A minibinder for bacterial ribosomal protein uL22

The starting design is a 91-residue minibinder that rests its first helix and first strand against bacterial large ribosomal subunit protein uL22. All structures and effects on binding described here are computed, not measured.

Target sequence: MRKNEADAFSVLRYARVSPKKLLFVVKDLQGKNALEVLEKLKFVRRKSARYLEKVIRSAIANAEHNKNIPADQLFIKSIVIGRGPMYKRWKPAAYGRATPIRRRTSHIFVYLERRLPE

Starting sequence: MDEELEELIDEIMERLAPFLANFQGRVYMEMLGSEEEGLSLYIEVEAPDVSFRFDSELYSREEIEELLEEGDAAEEIVEEFKRKIEERASQ

Binder Val27 and Met29 pair backbone to backbone with target Ile79, Ile81 and Arg83, extending a sheet. The binder helix lies across target Arg13, His107, Phe109 and Tyr111, and the connecting loop meets target Lys77 and Ser78. Each variant is made from, and compared with, the parent sequence, meaning the best design so far. Residues belong to the binder unless marked as the target's.

1. Problem: Is Met29Glu estimated to strengthen, weaken or preserve binding? Solution: Weaken it greatly, by this estimate. Met29 sits in the paired strand and touches target Phe109, whereas the variant has no reliable bound position. A charge probably fits poorly beside that aromatic ring.

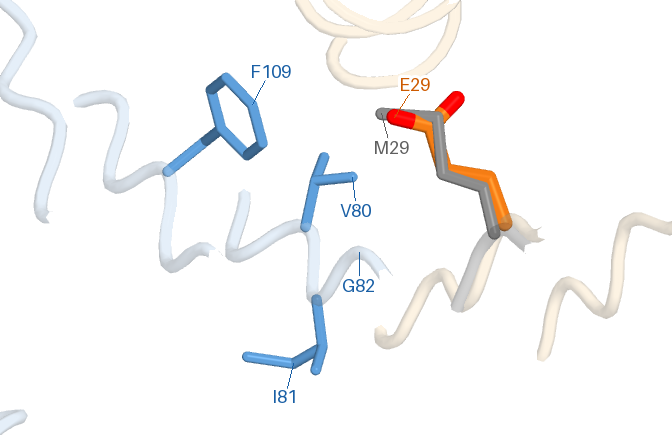
Met29Glu near target Val80 and Phe109, with the old side chain gray, the new one orange and target residues blue. These views use one predicted model apiece and draw its polar contacts as dashes; the text goes by what most predictions agree on, which may be fewer bonds.

2. Problem: Rate Ala17Ile+Phe23Trp+Val27Trp: helps, hurts or neutral? Solution: Hurts predicted binding badly. The original residues touch target Phe109, Met1 and Val80, respectively, and no convincing complex forms once they are enlarged. Crowding is plausible, though no single change can be blamed.

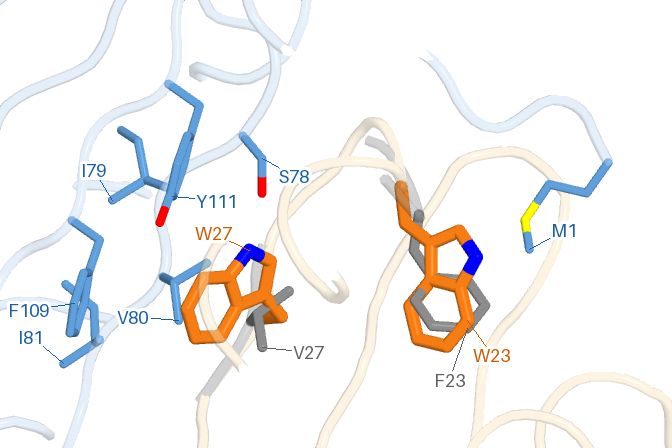
Val27Trp and Phe23Trp, overlaid on the parent's pose, near target Met1 and Val80.

3. Problem: Up, down or flat: predicted binding after Phe19Leu? Solution: Far down. Phe19, in the first helix, has no lasting target contact, yet the variant cannot be placed reliably. Contacts do not explain this; the ring may support the binder's own fold.

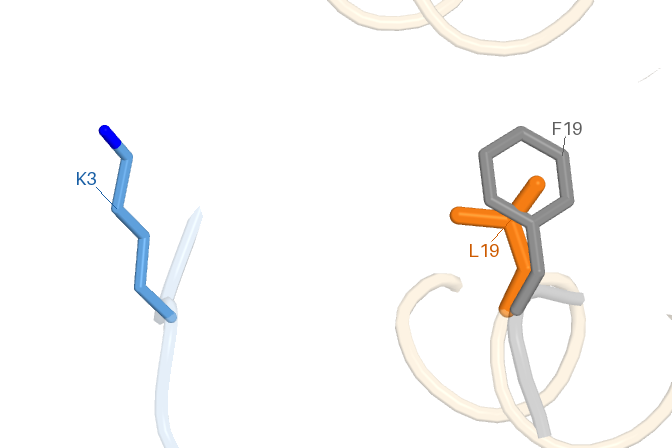
Phe19Leu near target Lys3.

4. Problem: With Arg26Tyr+Glu30Val+Glu86Gly, would the binder hold on more firmly? Solution: No, much less firmly, by prediction. In the parent strand, Arg26 hydrogen-bonds to the backbone of target Leu23, and Glu30 forms a salt bridge with target Arg83. The variant's placement is uncertain. Losing those bonds may matter, as may glycine loosening the third helix.

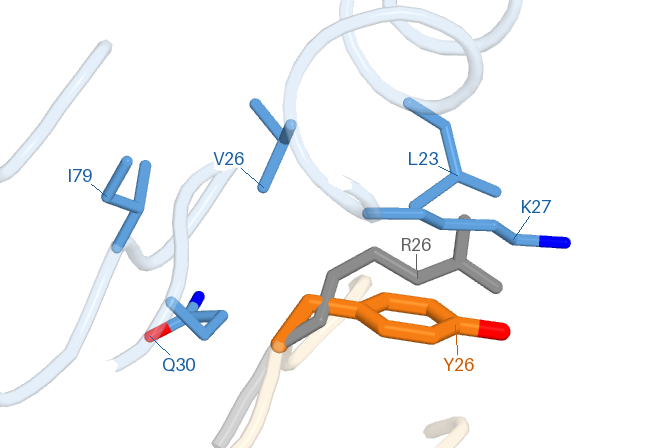
Arg26Tyr near target Leu23 and Val26.

5. Problem: Would Gln24Leu bind less well than the parent sequence? Solution: Yes, far less well, as modelled. Loop residue Gln24 rests against target Lys77 and hydrogen-bonds to target Glu113. Leucine instead touches target Arg2, which also gains a backbone bond with Asn22. The original polar site seems to need a hydrogen-bonding side chain.

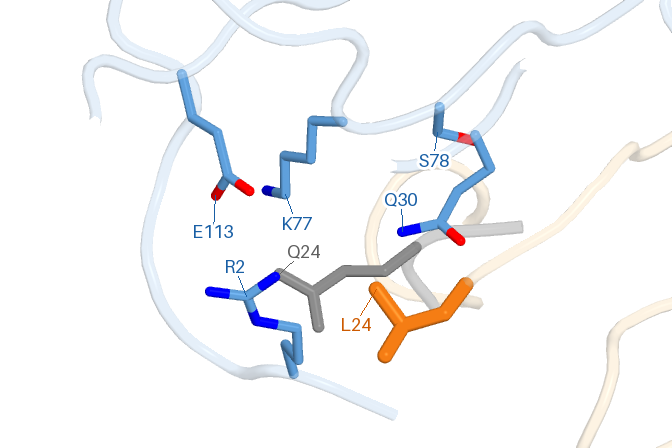
Gln24Leu near target Arg2, Lys77 and Glu113.

6. Problem: What is the expected binding outcome of Pro18Asp+Arg26Ile+Val27Glu? Solution: Likely severely impaired. The parent residues meet target Tyr111, Leu23 and Val80, respectively, but the variant finds no dependable arrangement. Placing acids against largely nonpolar surfaces could be the cost.

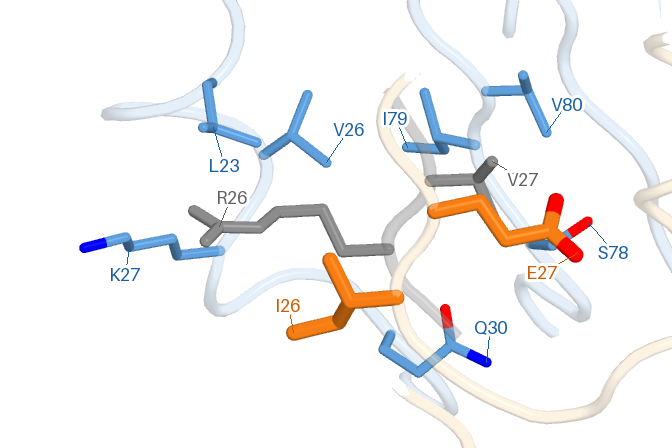
Val27Glu and Arg26Ile near target Val26, Ile79 and Val80.

7. Problem: Does Arg26Ile alone strengthen, weaken or preserve binding? Solution: Strengthens it, by this estimate. Isoleucine gives up arginine's bond to target Leu23 and nestles against target Val26, Gln30 and Ile79, while Gly25 gains a backbone bond with target Ile79. A branched, strand-favoring side chain apparently suits this mostly nonpolar patch, which points to the acids as the trouble in variant 6. This becomes the parent sequence.

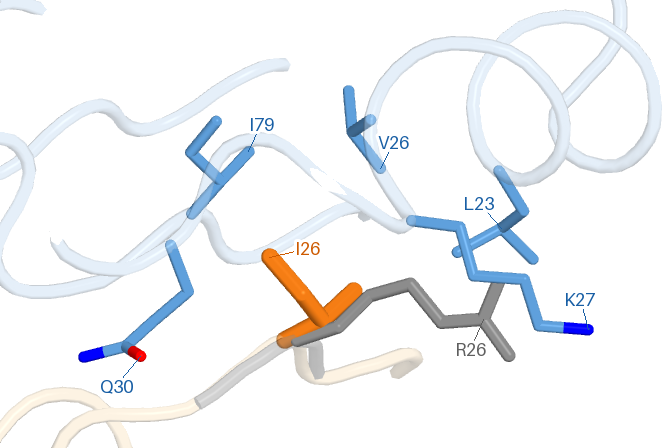
Arg26Ile near target Val26, Gln30 and Ile79.

8. Problem: Does Ala17Phe+Pro18Met+Val27Trp help, hurt or do neither? Solution: It hurts computed binding greatly. Compact residues facing target Phe109, Tyr111 and Val80 all grow, and no clear binding mode remains. As in variant 2, there may be too little room around positions 17 and 27.

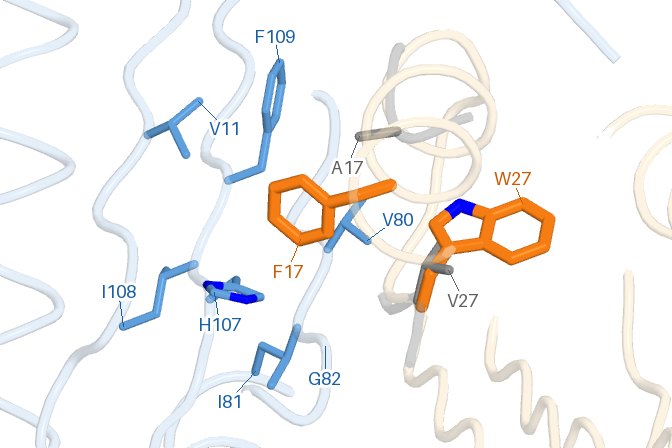
Val27Trp and Ala17Phe near target Val80 and Phe109.

9. Problem: Up, down or flat: binding after Pro18Asp+Gln24Pro+Leu32Glu? Solution: Sharply down, by prediction. Asp18 bonds to target Asn4 and Glu32 makes a salt bridge with target Arg83. However, positions 22 and 24 lose target Lys77, and Gly25 loses its bond to target Ser78. Disturbing the loop may outweigh the gains.

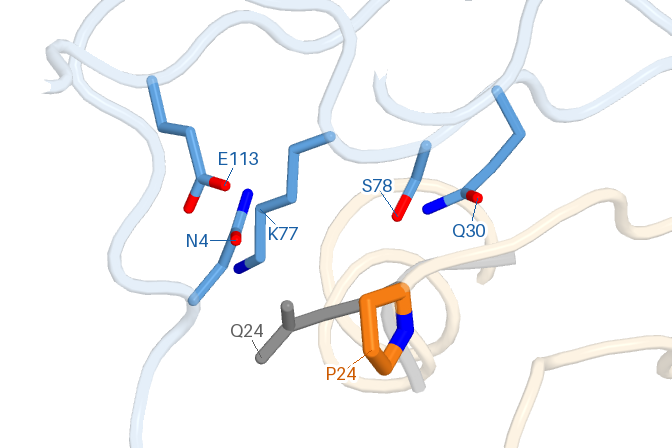
Gln24Pro near target Gln30, Lys77 and Ser78.

10. Problem: With Asp10Leu+Val27Ile+Ile43Leu, would the binder hold on more firmly? Solution: Yes, more firmly, as modelled. Helix position 10 trades a salt bridge with target Arg13 and a hydrogen bond to target Tyr14 for packing against target Tyr14 and His107. Ile27 keeps valine's contacts, and Leu43, in the second strand, makes no steady ones. Covering the rings with leucine may help, but that change is not isolated. All three carry forward.

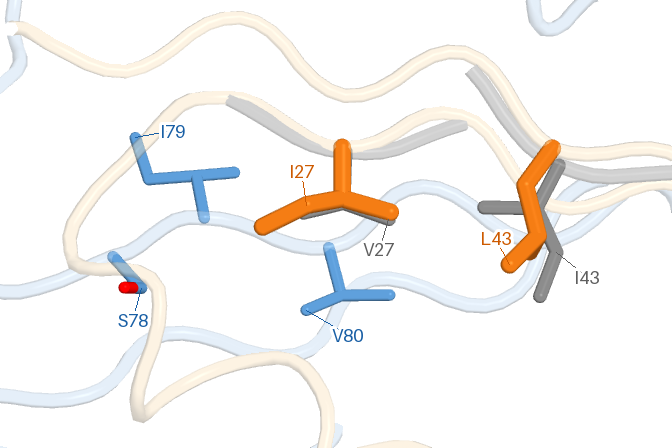
Val27Ile and Ile43Leu, with target Ile79 and Val80.

11. Problem: Would Glu14Gln+Gly25Tyr+Met29Phe bind less well than the parent sequence? Solution: Yes, predicted binding is far weaker. Glu14 normally pairs with target Arg13, while Gly25 and Met29 bond to the target strand through their backbones. The variant has no trustworthy placement, perhaps because a charge is gone or the rings obstruct strand pairing.

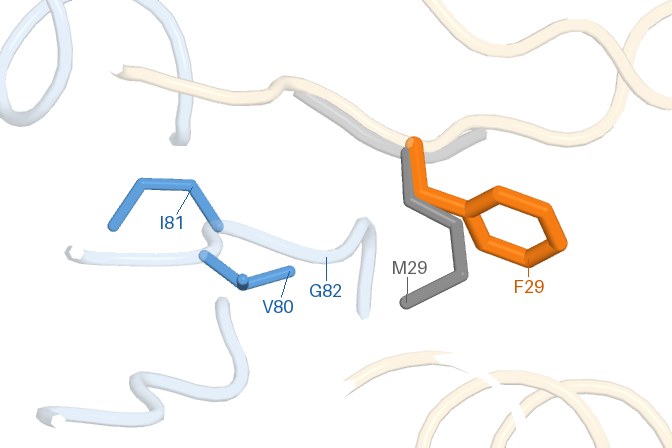
Met29Phe near target Val80, Ile81 and Gly82.

12. Problem: What binding outcome is expected from Gln24Asn+Gly33Leu+Glu57Ser? Solution: Likely improved. The shorter amide at 24 hydrogen-bonds to target Asn4 and Lys77 in place of target Arg2, keeping its backbone bonds to target Gln30 and Ser78. Strand positions 33 and 57 have no stable target contact before or after, so Asn24 is the plausible, unproven contributor. All three enter the parent sequence.

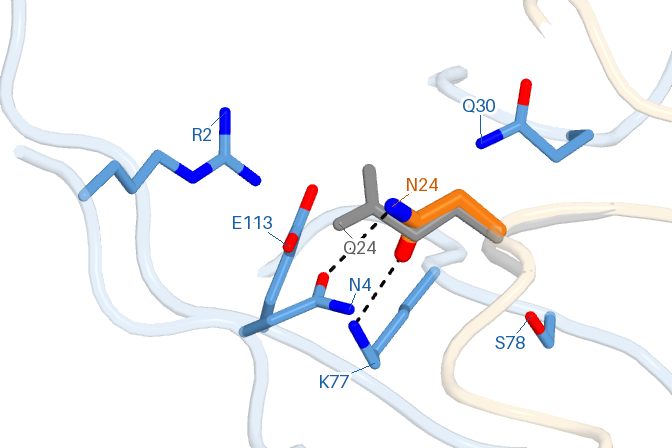
Gln24Asn near target Asn4, Lys77 and Ser78.

13. Problem: Does Asn22Ser+Gly25Asp+Ile27Leu strengthen, weaken or preserve binding? Solution: Weakens it greatly, by this estimate. Position 22 shifts from target Asn4 to target Lys3, Asp25 lets go of target Ser78 and Ile79, and Leu27 also loses its pairing with target Ile79. The start of the strand appears to peel away, despite a new salt bridge from Glu46 to target Lys27.

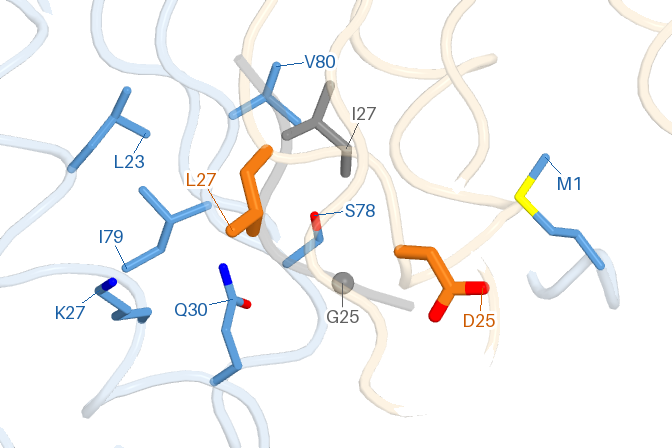
Ile27Leu and Gly25Asp near target Gln30, Ser78 and Ile79.

14. Problem: Rate Glu6Ile+Asn24Glu+Glu30Trp: helps, hurts or neutral? Solution: Hurts, by prediction. Helix position 6 loses target Pro85, and Trp30 touches target Arg83 without the former salt bridge. Glu24 pairs with target Lys77 but sits near target Glu113, where repulsion may offset the attraction.

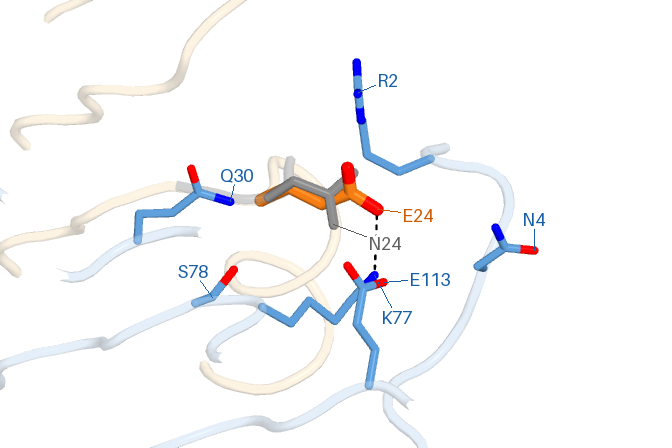
Asn24Glu near target Lys77 and Glu113.

15. Problem: Up, down or flat: computed binding after Met13Tyr+Asn24Leu+Pro48Trp? Solution: Far down. Tyr13 presses against target Gly82, Arg83, His107 and Phe109, which methionine only grazes. Yet Leu24 loses the hydrogen bonds to target Asn4, Lys77 and Ser78, and loop residue Trp48 scarcely reaches proline's partner, target Gln30. Variant 5 makes leucine a reasonable suspect.

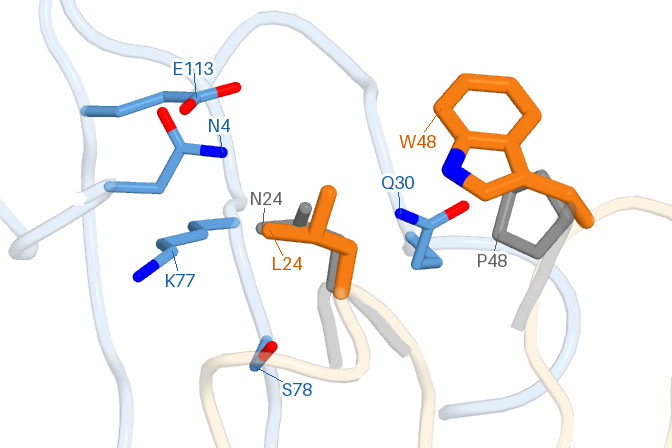
Asn24Leu and Pro48Trp near target Asn4, Gln30 and Lys77.

16. Problem: With Pro18Arg+Ala21Phe+Gly25Thr, would the binder hold on more firmly? Solution: No, a much looser hold is predicted. Arg18 reaches target Phe9, Phe21 spreads beyond target Tyr111 to target Ala6 and Lys77, and Thr25 keeps glycine's backbone bonds. Asn22 loses its bond to target Asn4 and Pro48 leaves target Gln30, but these losses hardly explain so large a drop.

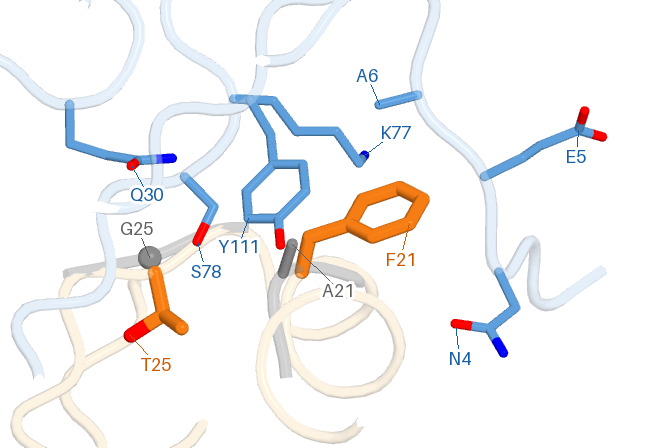
Ala21Phe and Gly25Thr near target Lys77, Ser78 and Tyr111.

17. Problem: Would Glu6Tyr+Asn22Asp+Pro48Lys bind less well than the parent sequence? Solution: No, about as well, as modelled. Tyr6 keeps target Pro85 and adds target Tyr14 and His107, Asp22 retains the backbone bond to target Asn4, and Lys48 only brushes target Gln30. Gains and losses may cancel, and the parent sequence stays.

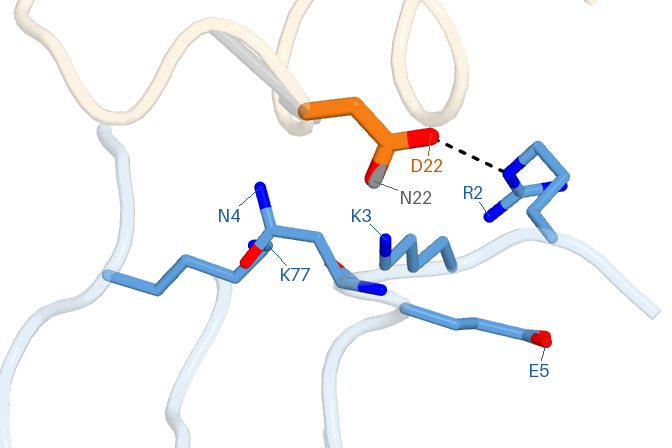
Asn22Asp near target Asn4 and Lys77.

18. Problem: What binding outcome is expected from Glu14Gln+Ala17Phe+Glu30Asp? Solution: Likely greatly impaired. Gln14 loses the salt bridge to target Arg13, whereas Asp30 keeps the one to target Arg83. Phe17 meets target Phe109 and Tyr111, as alanine does. Lost charge pairing or added bulk could be responsible.

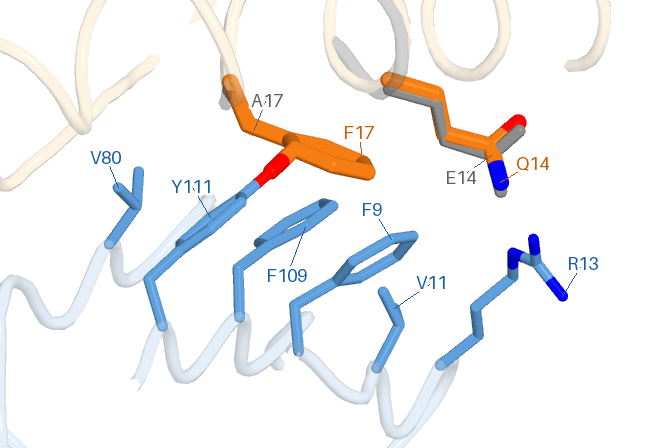
Ala17Phe and Glu14Gln near target Arg13, Phe109 and Tyr111.

The best design is variant 12, carrying Asp10Leu+Gln24Asn+Arg26Ile+Val27Ile+Gly33Leu+Ile43Leu+Glu57Ser. Its interface is modelled with confidence, and its predicted binding is far better than the starting design's.

Final sequence: MDEELEELILEIMERLAPFLANFNGIIYMEMLLSEEEGLSLYLEVEAPDVSFRFDSSLYSREEIEELLEEGDAAEEIVEEFKRKIEERASQ

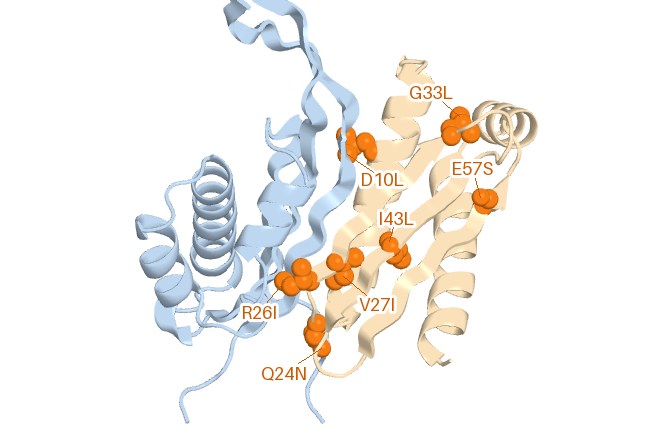
The final complex, with the target pale blue, the binder pale orange and side chains that differ from the start as orange spheres.

The predictions favor a binder whose backbone at 25, 27 and 29 pairs with target Ile79, Ile81 and Arg83. That stretch does best with glycine at 25, isoleucine at 26, isoleucine or valine at 27 and methionine at 29. Just before it, position 24 suits a neutral amide near target Lys77. On the helix, the favored design puts leucine at 10 against target Tyr14 and His107, and small residues at 17, 18 and 21 over target Phe109 and Tyr111. Acids at 14 and 30 complement target Arg13 and Arg83.

Single changes argue against glutamate at 29 and leucine at 19 or 24. Combined changes suggest, less certainly, avoiding bulk at 17, 21 and 25, tryptophan or an acid at 27, and loss of either salt bridge. Extra contacts alone do not ensure better predicted binding, especially when the loop gives up its hydrogen bonds.